User: The target is a DUF559 domain-containing protein, possibly just one domain of it, and the binder is a nanobody. How does the starting design sit on it?

Target: MQRQWTRARQLRNASTDAERRLWYFLRRRQLAGHRFRRQYPLAGYIVDFICVPARLVIELDGGQHLDAIEYDERRSAALQREGYRVLRFWNDDVLLRTDDVMREIFRVLEEKSEA

Starting nanobody: QVQLVESGGGLVQAGGSLRLSCAVSGRSISHLYTGWFRQAPGKEREFVATINGRSGSTLYADSVKGRFTISRDTAKNMVFLQMNSLKIEDTALYYCAVSIAKIVGLLGSESGYSYWGQGTQVTVSS

Folding the sequences together gives this model.
């Protein structure tokens, strides 16, 4: 019982660390003036990060499962029906390769969304 | 910085086979989505196949499903496209492309990819 709780806490802490790290670089409009929000309700879900004017959702994924490319289609479809693009990053990429993550977010923000 | 070099293109008779290679440098393909696209003269670039370098999960365009196979070799940091039962309409310049993130719904679209190779020509003759 205690070992299971400790492992679950460690996994939550790593996910929280990735969320905290990404937020540090997104907050206060520091990525080209774009306003991001955290833990935002949209389409019946709570999304990790969102930029409403750019119609961009960012989701972080733990390394406990490997997703097929078609994985999570119901959630994705609901967000896309609201006009949002969804980016997903692995938590370890956020923690270990943060510059690459930020560059990709910036690239997507610079792309024009379909009206 | 991620760099991509395609190879293995050439002239082949219809019904034949070719294997394209994409050498990736600057980052491990186990952290990338790597795809193949192609562009025939006068047409828009179209999706062919993609592979999740972490999971090995794949997606194919309907036009190539059952004939083409995308695969990876993480030790060599390479991605391959095995093309069998080639048709004249498969003639195109083939590009390798990578993305660091899954852009949901866009991994079958060129908009989902941030780094591109120069392309390798595949010409299928009758």
């Amino acid at each position: 019982m205690q070992r299971q709780w400790t492992r679950a806490r460690q996994l939550r802490n790593a996910s929280t660390d990735a969320e905290r790290r990404l937020w540090y670089f997104l907050r206060r409009r520091q990525l080209a003036g774009h306003r991001f929000r955290r833990q935002y309700p949209l389409a019946g879900y709570i999304v990790d990060f969102i930029c409403v004017p750019a119609r961009l959702v960012i989701e972080l994924d733990g390394g406990q499962h490997l997703d097929a490319i078609e994985y999570d289609e119901r959630r994705s479809a609901a967000l896309q029906r609201e006009g949002y693009r969804v980016l997903r990053f692995w938590n370890d990429d956020v923690l270990l390769r943060t510059d690459d993550v930020m560059r990709e977010i910036f690239r997507v923000l610079e792309e024009k969304s379909e009206a | 910085q991620v760099q991509l070099v395609e190879s293995g293109g050439g002239l082949v008779q219809a019904g034949g086979s070719l294997r394209l290679s994409c050498a990736v440098s600057g980052r491990s393909i186990s952290h990338l989505y790597t795809g193949w696209f192609r562009q025939a003269p006068g047409k828009e670039r179209e999706f062919v196949a993609t592979i999740n370098g972490r999971s090995g999960s794949t997606l194919y365009a309907d036009s190539v499903k059952g004939r083409f196979t995308i695969s990876r070799d993480t030790a060599k940091n390479m991605v391959f496209l095995q093309m069998n039962s080639l048709k004249i309409e498969d003639t195109a310049l083939y590009y390798c492309a990578v993305s660091i993130a899954k852009i949901v719904g866009l991994l079958g679209s060129e908009s989902g990819y941030s780094y591109w190779g120069q392309g390798t020509q595949v010409t299928v003759s009758s």

Model: The prediction finds no reliable placement for it. All structures and changes in binding here are a model's predictions, not experimental observations. Residues are numbered sequentially along each chain, without an antibody numbering scheme. Each design is compared with the template, meaning the best design so far.

User: What does I103L/L106K do in the nanobody's CDR3?

Model: It scores far above the start and becomes the template. The nanobody now has a defined position, with its L103 against L87 on a target strand, while its K106 makes no lasting contact. Leucine branches farther from the backbone than isoleucine and may fit better there, but the swaps come together, so neither can be given the credit.

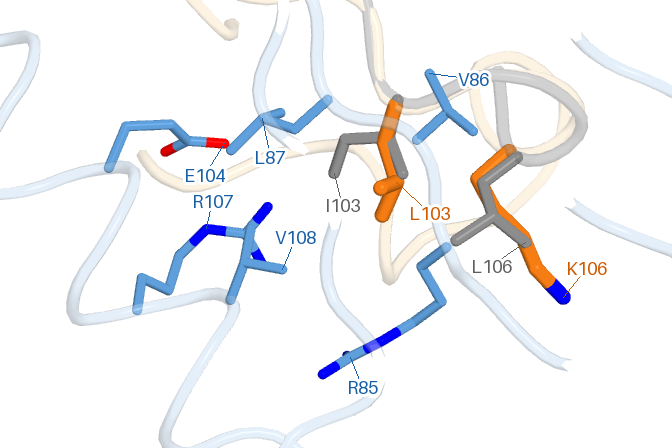
Close-up of I103L/L106K near target R85, V86 and L87, with old side chains gray, new ones orange and target residues blue. Only one of the repeated predictions is pictured each time, with dashes for its possible hydrogen bonds; some don't hold up in repeat predictions, and the text doesn't count them.

User: And S57V/V104K, in CDR2 and CDR3?

Model: That design falls far behind in the prediction, with no dependable placement. The template's S57 only grazes the target's D67 to I69 loop. Its V104 rests on target V86 and makes backbone hydrogen bonds to V86 and Q80. A long, charged lysine may disrupt that strand pairing, though S57V could contribute.

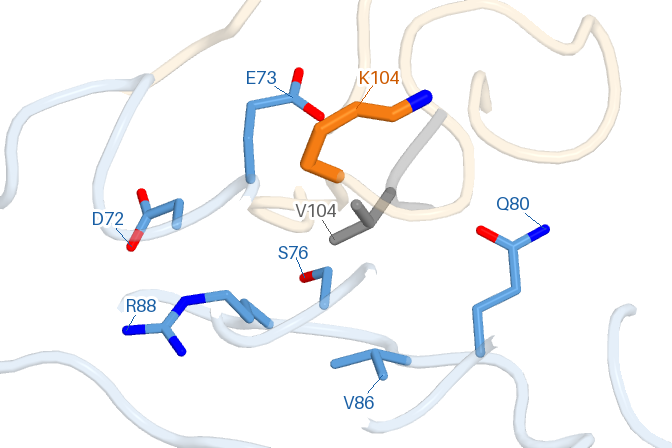
Close-up of V104K with target Q80, V86 and R88.

User: What about Y33G in CDR1 together with L103F?

Model: The pair is predicted to bind far worse, and its position becomes uncertain. Glycine removes the tyrosine's hydrogen bond to the backbone of target L66, while phenylalanine puts a rigid ring where leucine meets target L87. Either could be responsible.

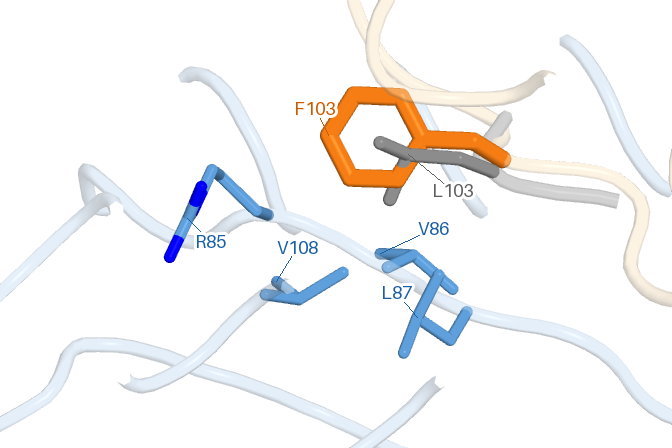
Close-up of L103F with target V86, L87 and V108.

User: How does Y33R/S55K fare?

Model: It scores far below the template and has no settled placement. Besides replacing the tyrosine, it removes CDR2's S55, which lies against target D67 and hydrogen-bonds to its backbone. Positive charges might seem suited to a nearby aspartate, but these long side chains may not fit where the originals meet the target's backbone.

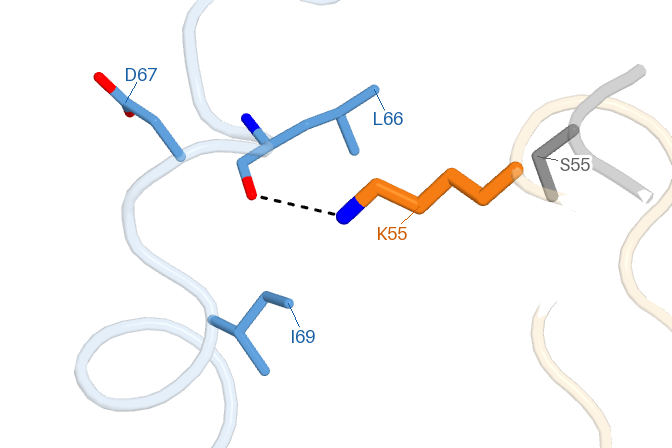
Close-up of S55K with target L66, D67 and I69.

User: What happens with R27N/A101V?

Model: Predicted binding is far worse, and the model cannot place the nanobody reliably. In CDR1, R27 forms salt bridges with target D93 and D100, which neutral asparagine cannot. In CDR3, A101 nestles against target L87 and F89, where valine may be too bulky. The two effects cannot be separated.

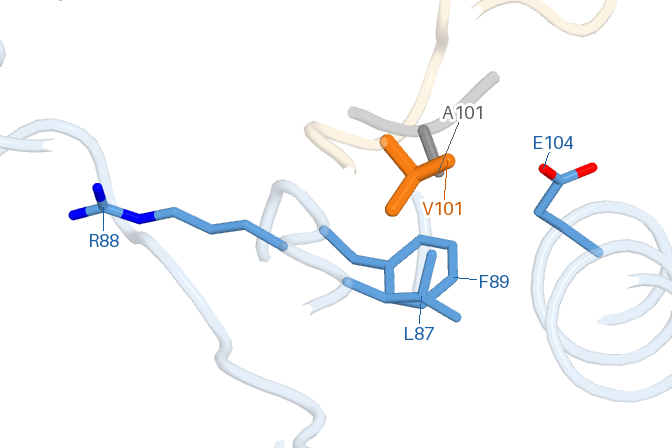
Close-up of A101V with target L87, R88 and F89.

User: And R27Y/K102F?

Model: This comes out far behind in the prediction. The nanobody's Y27 hydrogen-bonds to target R97 and touches D100, but the salt bridges are gone. Its F102 keeps the backbone pairing with target R88, yet loses lysine's contact with L66 and hydrogen bond to the A68 backbone. Nanobody I100 also leaves target V101. Lost charge pairing is a plausible cause, as is the new ring at 102.

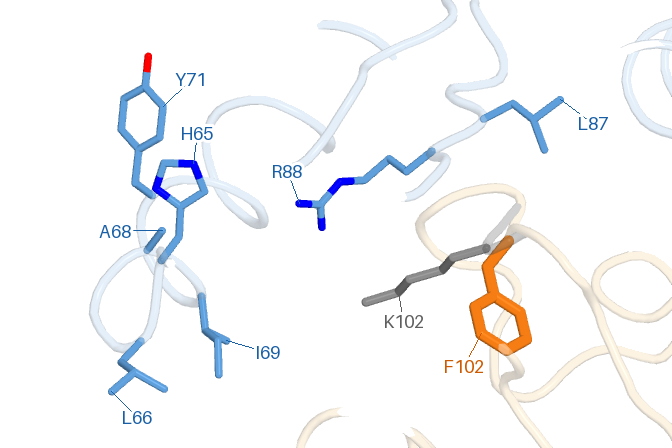
Close-up of K102F with target L66, A68 and R88.

User: What does I29V do in CDR1?

Model: It scores about level with the template, which stays as it is. Neither residue holds a contact with the target, so trimming a methyl group here seems to matter little.

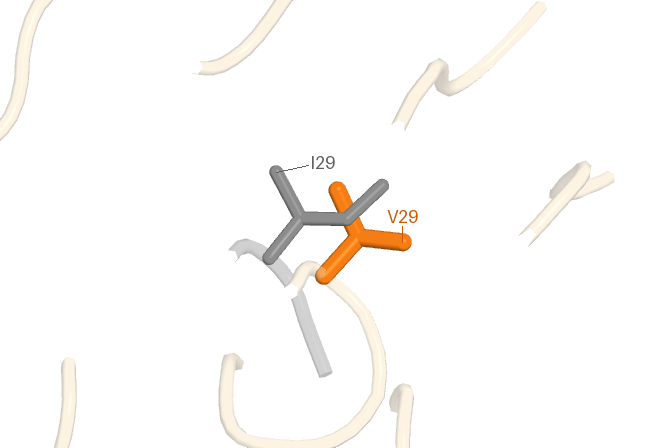
Close-up of I29V, with no target residue near enough to be drawn.

User: What about Y33H alone?

Model: It is predicted to bind far worse. Histidine loses the hydrogen bond to target L66 and finds no stable replacement, and nanobody I100 loses contact with target F89 and V101. This isolates position 33 and suggests that tyrosine's reach and hydroxyl matter. Glycine and arginine also lack that shape.

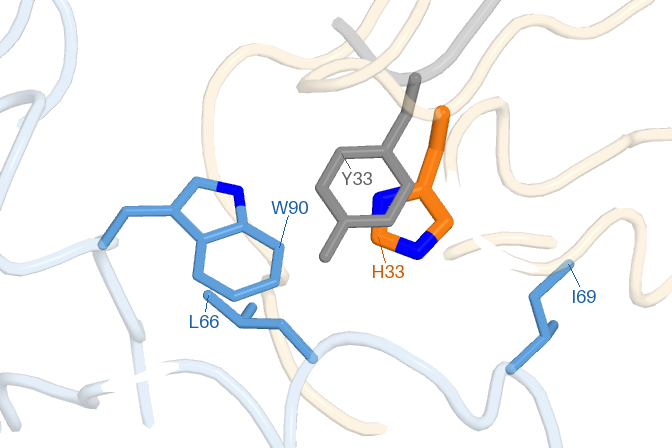
Close-up of Y33H with target L66, I69 and W90.

User: And L103F by itself?

Model: The design scores far below the template, with no trustworthy placement. This swap is therefore damaging even without Y33G. The space beside target L87 seems to suit leucine but not a large, flat ring.

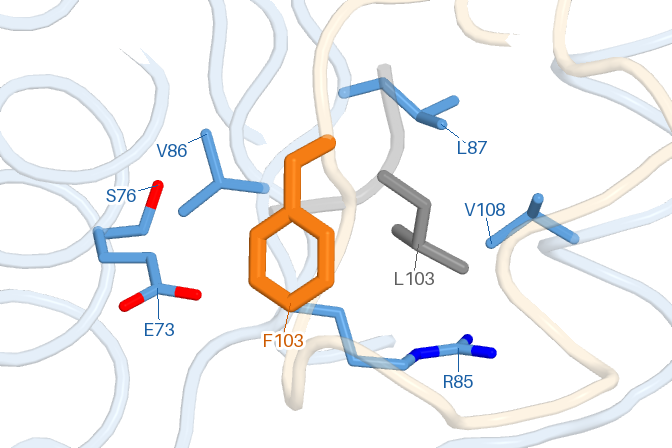
Close-up of L103F with target R85, V86, L87 and V108.

User: How about R54K/L107P, in CDR2 and CDR3?

Model: The prediction puts it far behind, and the placement dissolves. The template's R54 lies on target W90 and forms a salt bridge with D92, while its L107 touches target I69. Lysine keeps the charge but lacks arginine's flat end for lying on a ring, and proline restricts the backbone. Either might explain the drop.

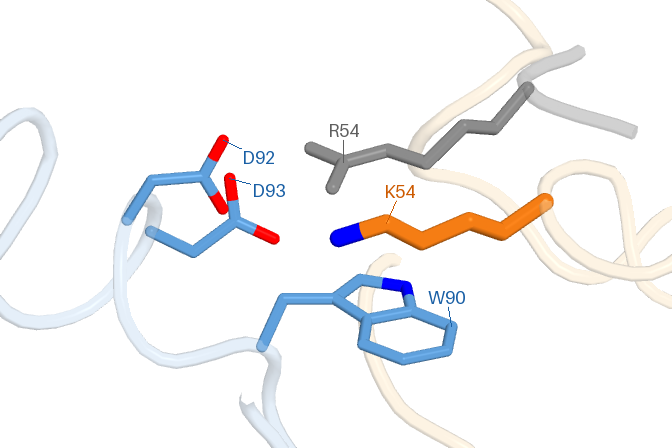
Close-up of R54K with target W90, D92 and D93.

User: What does L103H/Y113F do in CDR3?

Model: It scores below the template. The nanobody's H103 still touches target L87 and adds hydrogen bonds to R85 and E104, and its S111 gains a backbone hydrogen bond to R85. Position 113 only brushes target R107 either way. However, nanobody A101 loses target L87, so the extra polar contacts may come at the cost of snug packing. Y113F's share is unknown.

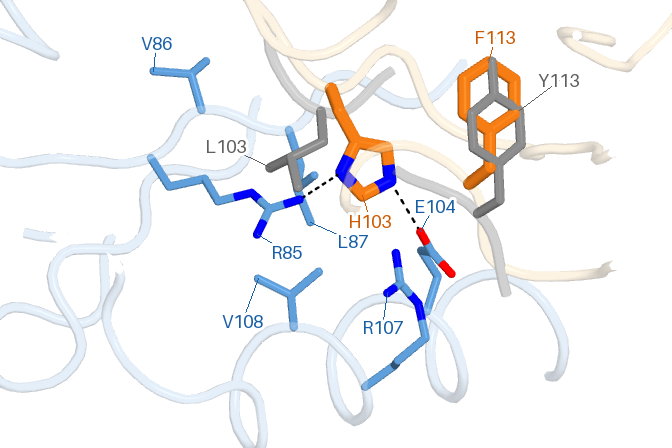
Close-up of L103H/Y113F with target R85, L87, E104 and R107.

User: And N52S in CDR2?

Model: It is predicted to bind better and becomes the template. Asparagine hydrogen-bonds to the backbone of target L66 and D67, whereas serine bonds to D67, and both touch I69. Nanobody Y33 now rests on D67, and S57 meets target A68 and bonds to the I69 backbone. The smaller residue probably lets this target loop settle closer, although nanobody I100 loses target F89 and V101.

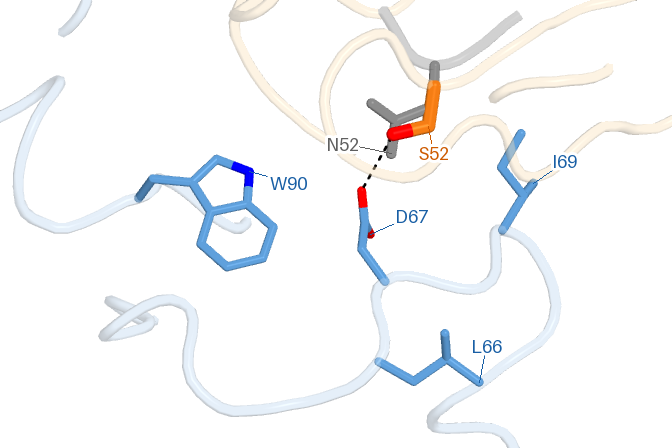
Close-up of N52S with target L66, D67 and I69.

User: What about S55D?

Model: That one comes out behind in the prediction. Aspartate keeps serine's contacts with target D67, but nanobody S57 loses A68 and I69, and nanobody Y115 loses a hydrogen bond to target R103. A negative charge beside D67 may push the loop away. Taken with the lysine design, this hints that small and neutral suits position 55.

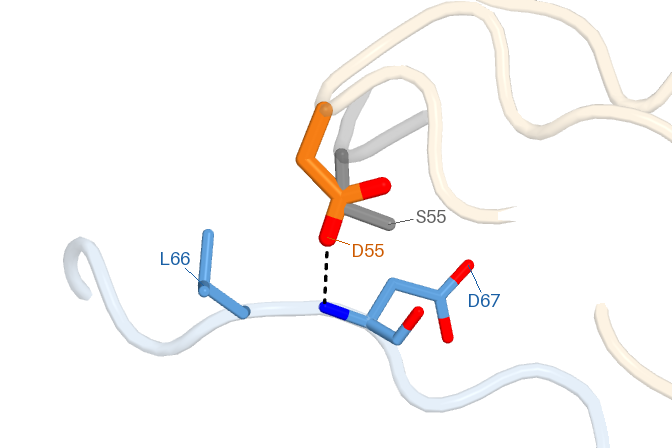
Close-up of S55D with target L66 and D67.

User: How does H31T/S111E fare, in CDR1 and CDR3?

Model: It scores above the template, and both swaps carry forward. The nanobody's E111 keeps its backbone hydrogen bond to target R107 and adds a salt bridge with R85. Its T31 only skims target D93 and R97, where histidine lay against R97. Nanobody I100 also regains target F89 and V101. The salt bridge is an appealing explanation, but neither swap is isolated.

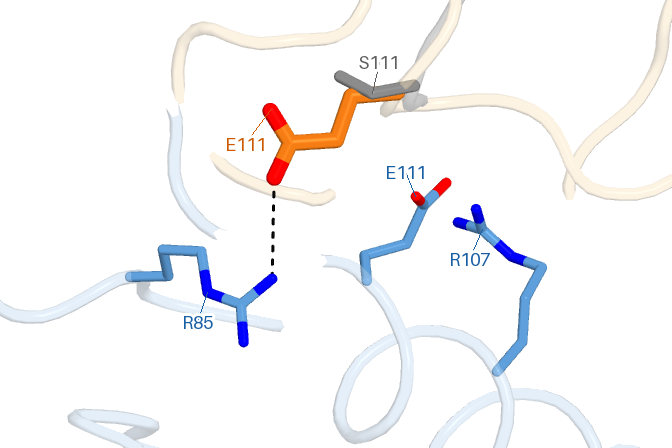
Close-up of S111E with target R85, R107 and E111.

User: And T31H/G105H?

Model: This is predicted to bind far worse. The nanobody's H31 returns to target R97. In CDR3, G105 only grazes target Q80, whereas H105 presses on D72 and Q80 and hydrogen-bonds to both. Meanwhile nanobody S55 loses its bond to the target D67 backbone. Since earlier templates tolerate H31, crowding at 105 is the likelier cause, though reversing H31T may contribute.

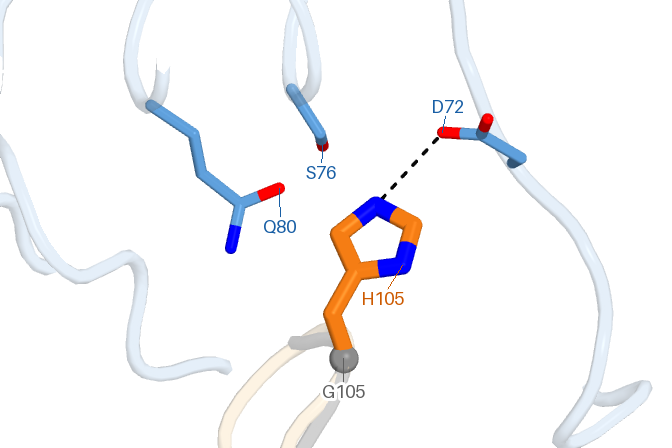
Close-up of G105H with target D72, S76 and Q80.

User: What does S28T/S109T do?

Model: The prediction is essentially unchanged, so the template stays. These CDR1 and CDR3 positions make no persistent target contact before or after, which probably leaves room for the added methyl groups.

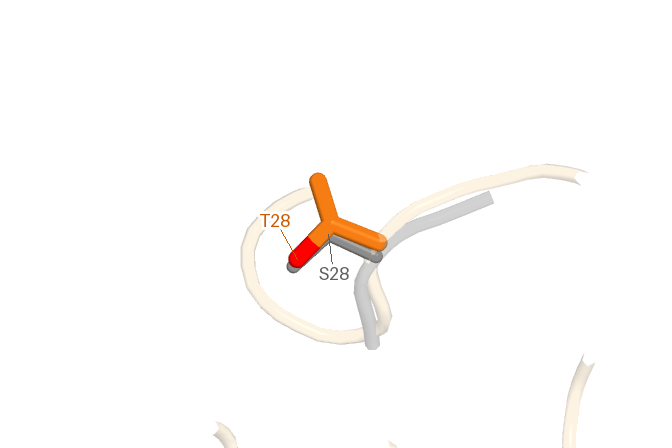
Close-up of S28T, with no target residue near enough to be drawn.

User: What about L59W/I100N?

Model: It scores far below the template. In CDR2, L59 rests on target I69 and E70, contacts that tryptophan fails to hold. In CDR3, I100 sits against target F89, D100, V101 and E104, which asparagine only skims. The nanobody shifts, its Y33 losing target D67 and its T50 losing I69. Both swaps give up nonpolar packing, so either may drive the decline.

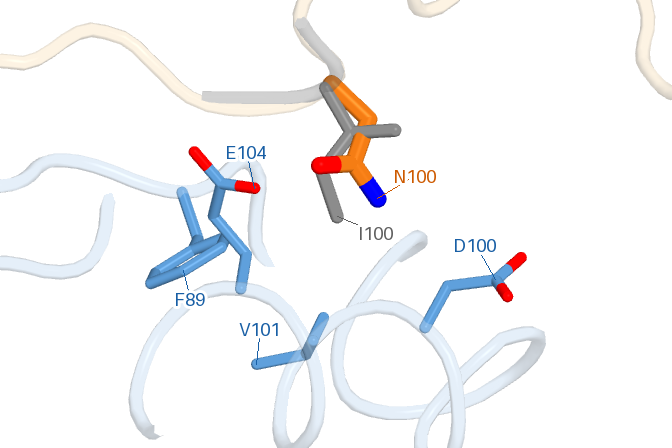
Close-up of I100N with target F89, D100, V101 and E104.

User: And K102Q?

Model: It comes out about even in the prediction and is not carried forward. Glutamine keeps the backbone pairing with target R88 but loses lysine's contacts with A68 and I69. Nanobody Y33 also stops packing on target D67, and S57 loses its bond to I69. The contacts don't explain why these losses cost so little. The charge at 102 seems dispensable here, and backbone pairing alone is no guarantee, since the phenylalanine design also keeps it.

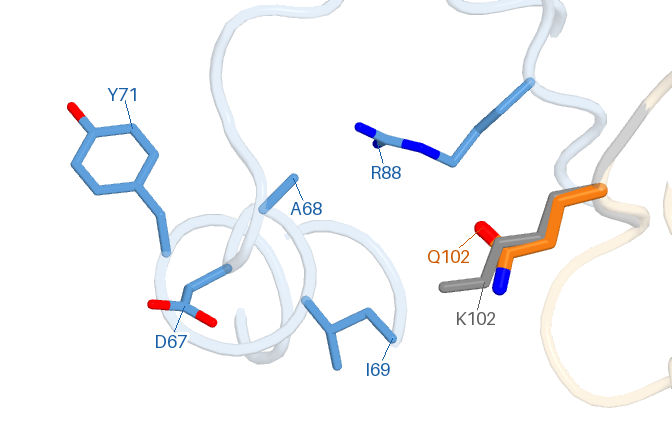
Close-up of K102Q with target A68, I69 and R88.

User: Which design is best overall?

Model: The one carrying H31T/N52S/I103L/L106K/S111E. It is predicted to bind far better than the start, with a confidently modelled interface.

Final nanobody: QVQLVESGGGLVQAGGSLRLSCAVSGRSISTLYTGWFRQAPGKEREFVATISGRSGSTLYADSVKGRFTISRDTAKNMVFLQMNSLKIEDTALYYCAVSIAKLVGKLGSEEGYSYWGQGTQVTVSS

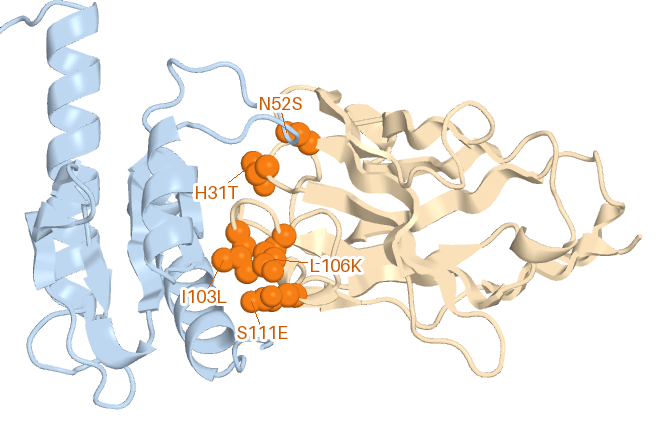
The whole final complex, with the target pale blue, the nanobody pale orange and side chains that differ from the start as orange spheres.

User: So what does this target want from a binder?

Model: The predictions favor a CDR3 that pairs backbone to backbone with the target strand at V86 and R88, through nanobody positions 102 and 104. Around that pairing they favor compact nonpolar side chains: the nanobody's I100, A101, L103 and V104, covering the target's V86, L87, F89 and V101. Position 102 accepts lysine or glutamine.

At the target's D67 to I69 loop, they favor tyrosine at nanobody position 33 and small, neutral hydrogen-bonding residues at 52 and 55, with S57 bonding to the backbone and L59 and L107 against I69. They also favor complementary charges: nanobody R27 and R54 facing the target's D92, D93 and D100, and nanobody E111 facing target R85. The evidence is firmest for nanobody positions 33, 52, 55 and 103, where single swaps change the outcome. Most other preferences rest on paired swaps.

The predictions argue against phenylalanine at nanobody position 103, replacing Y33 and placing an acid at 55, and more tentatively against bulk at 101 or 105 and polar residues at 100 or 104. Conservative swaps away from the interface change little, and extra hydrogen bonds need not improve predicted binding when existing contacts are lost.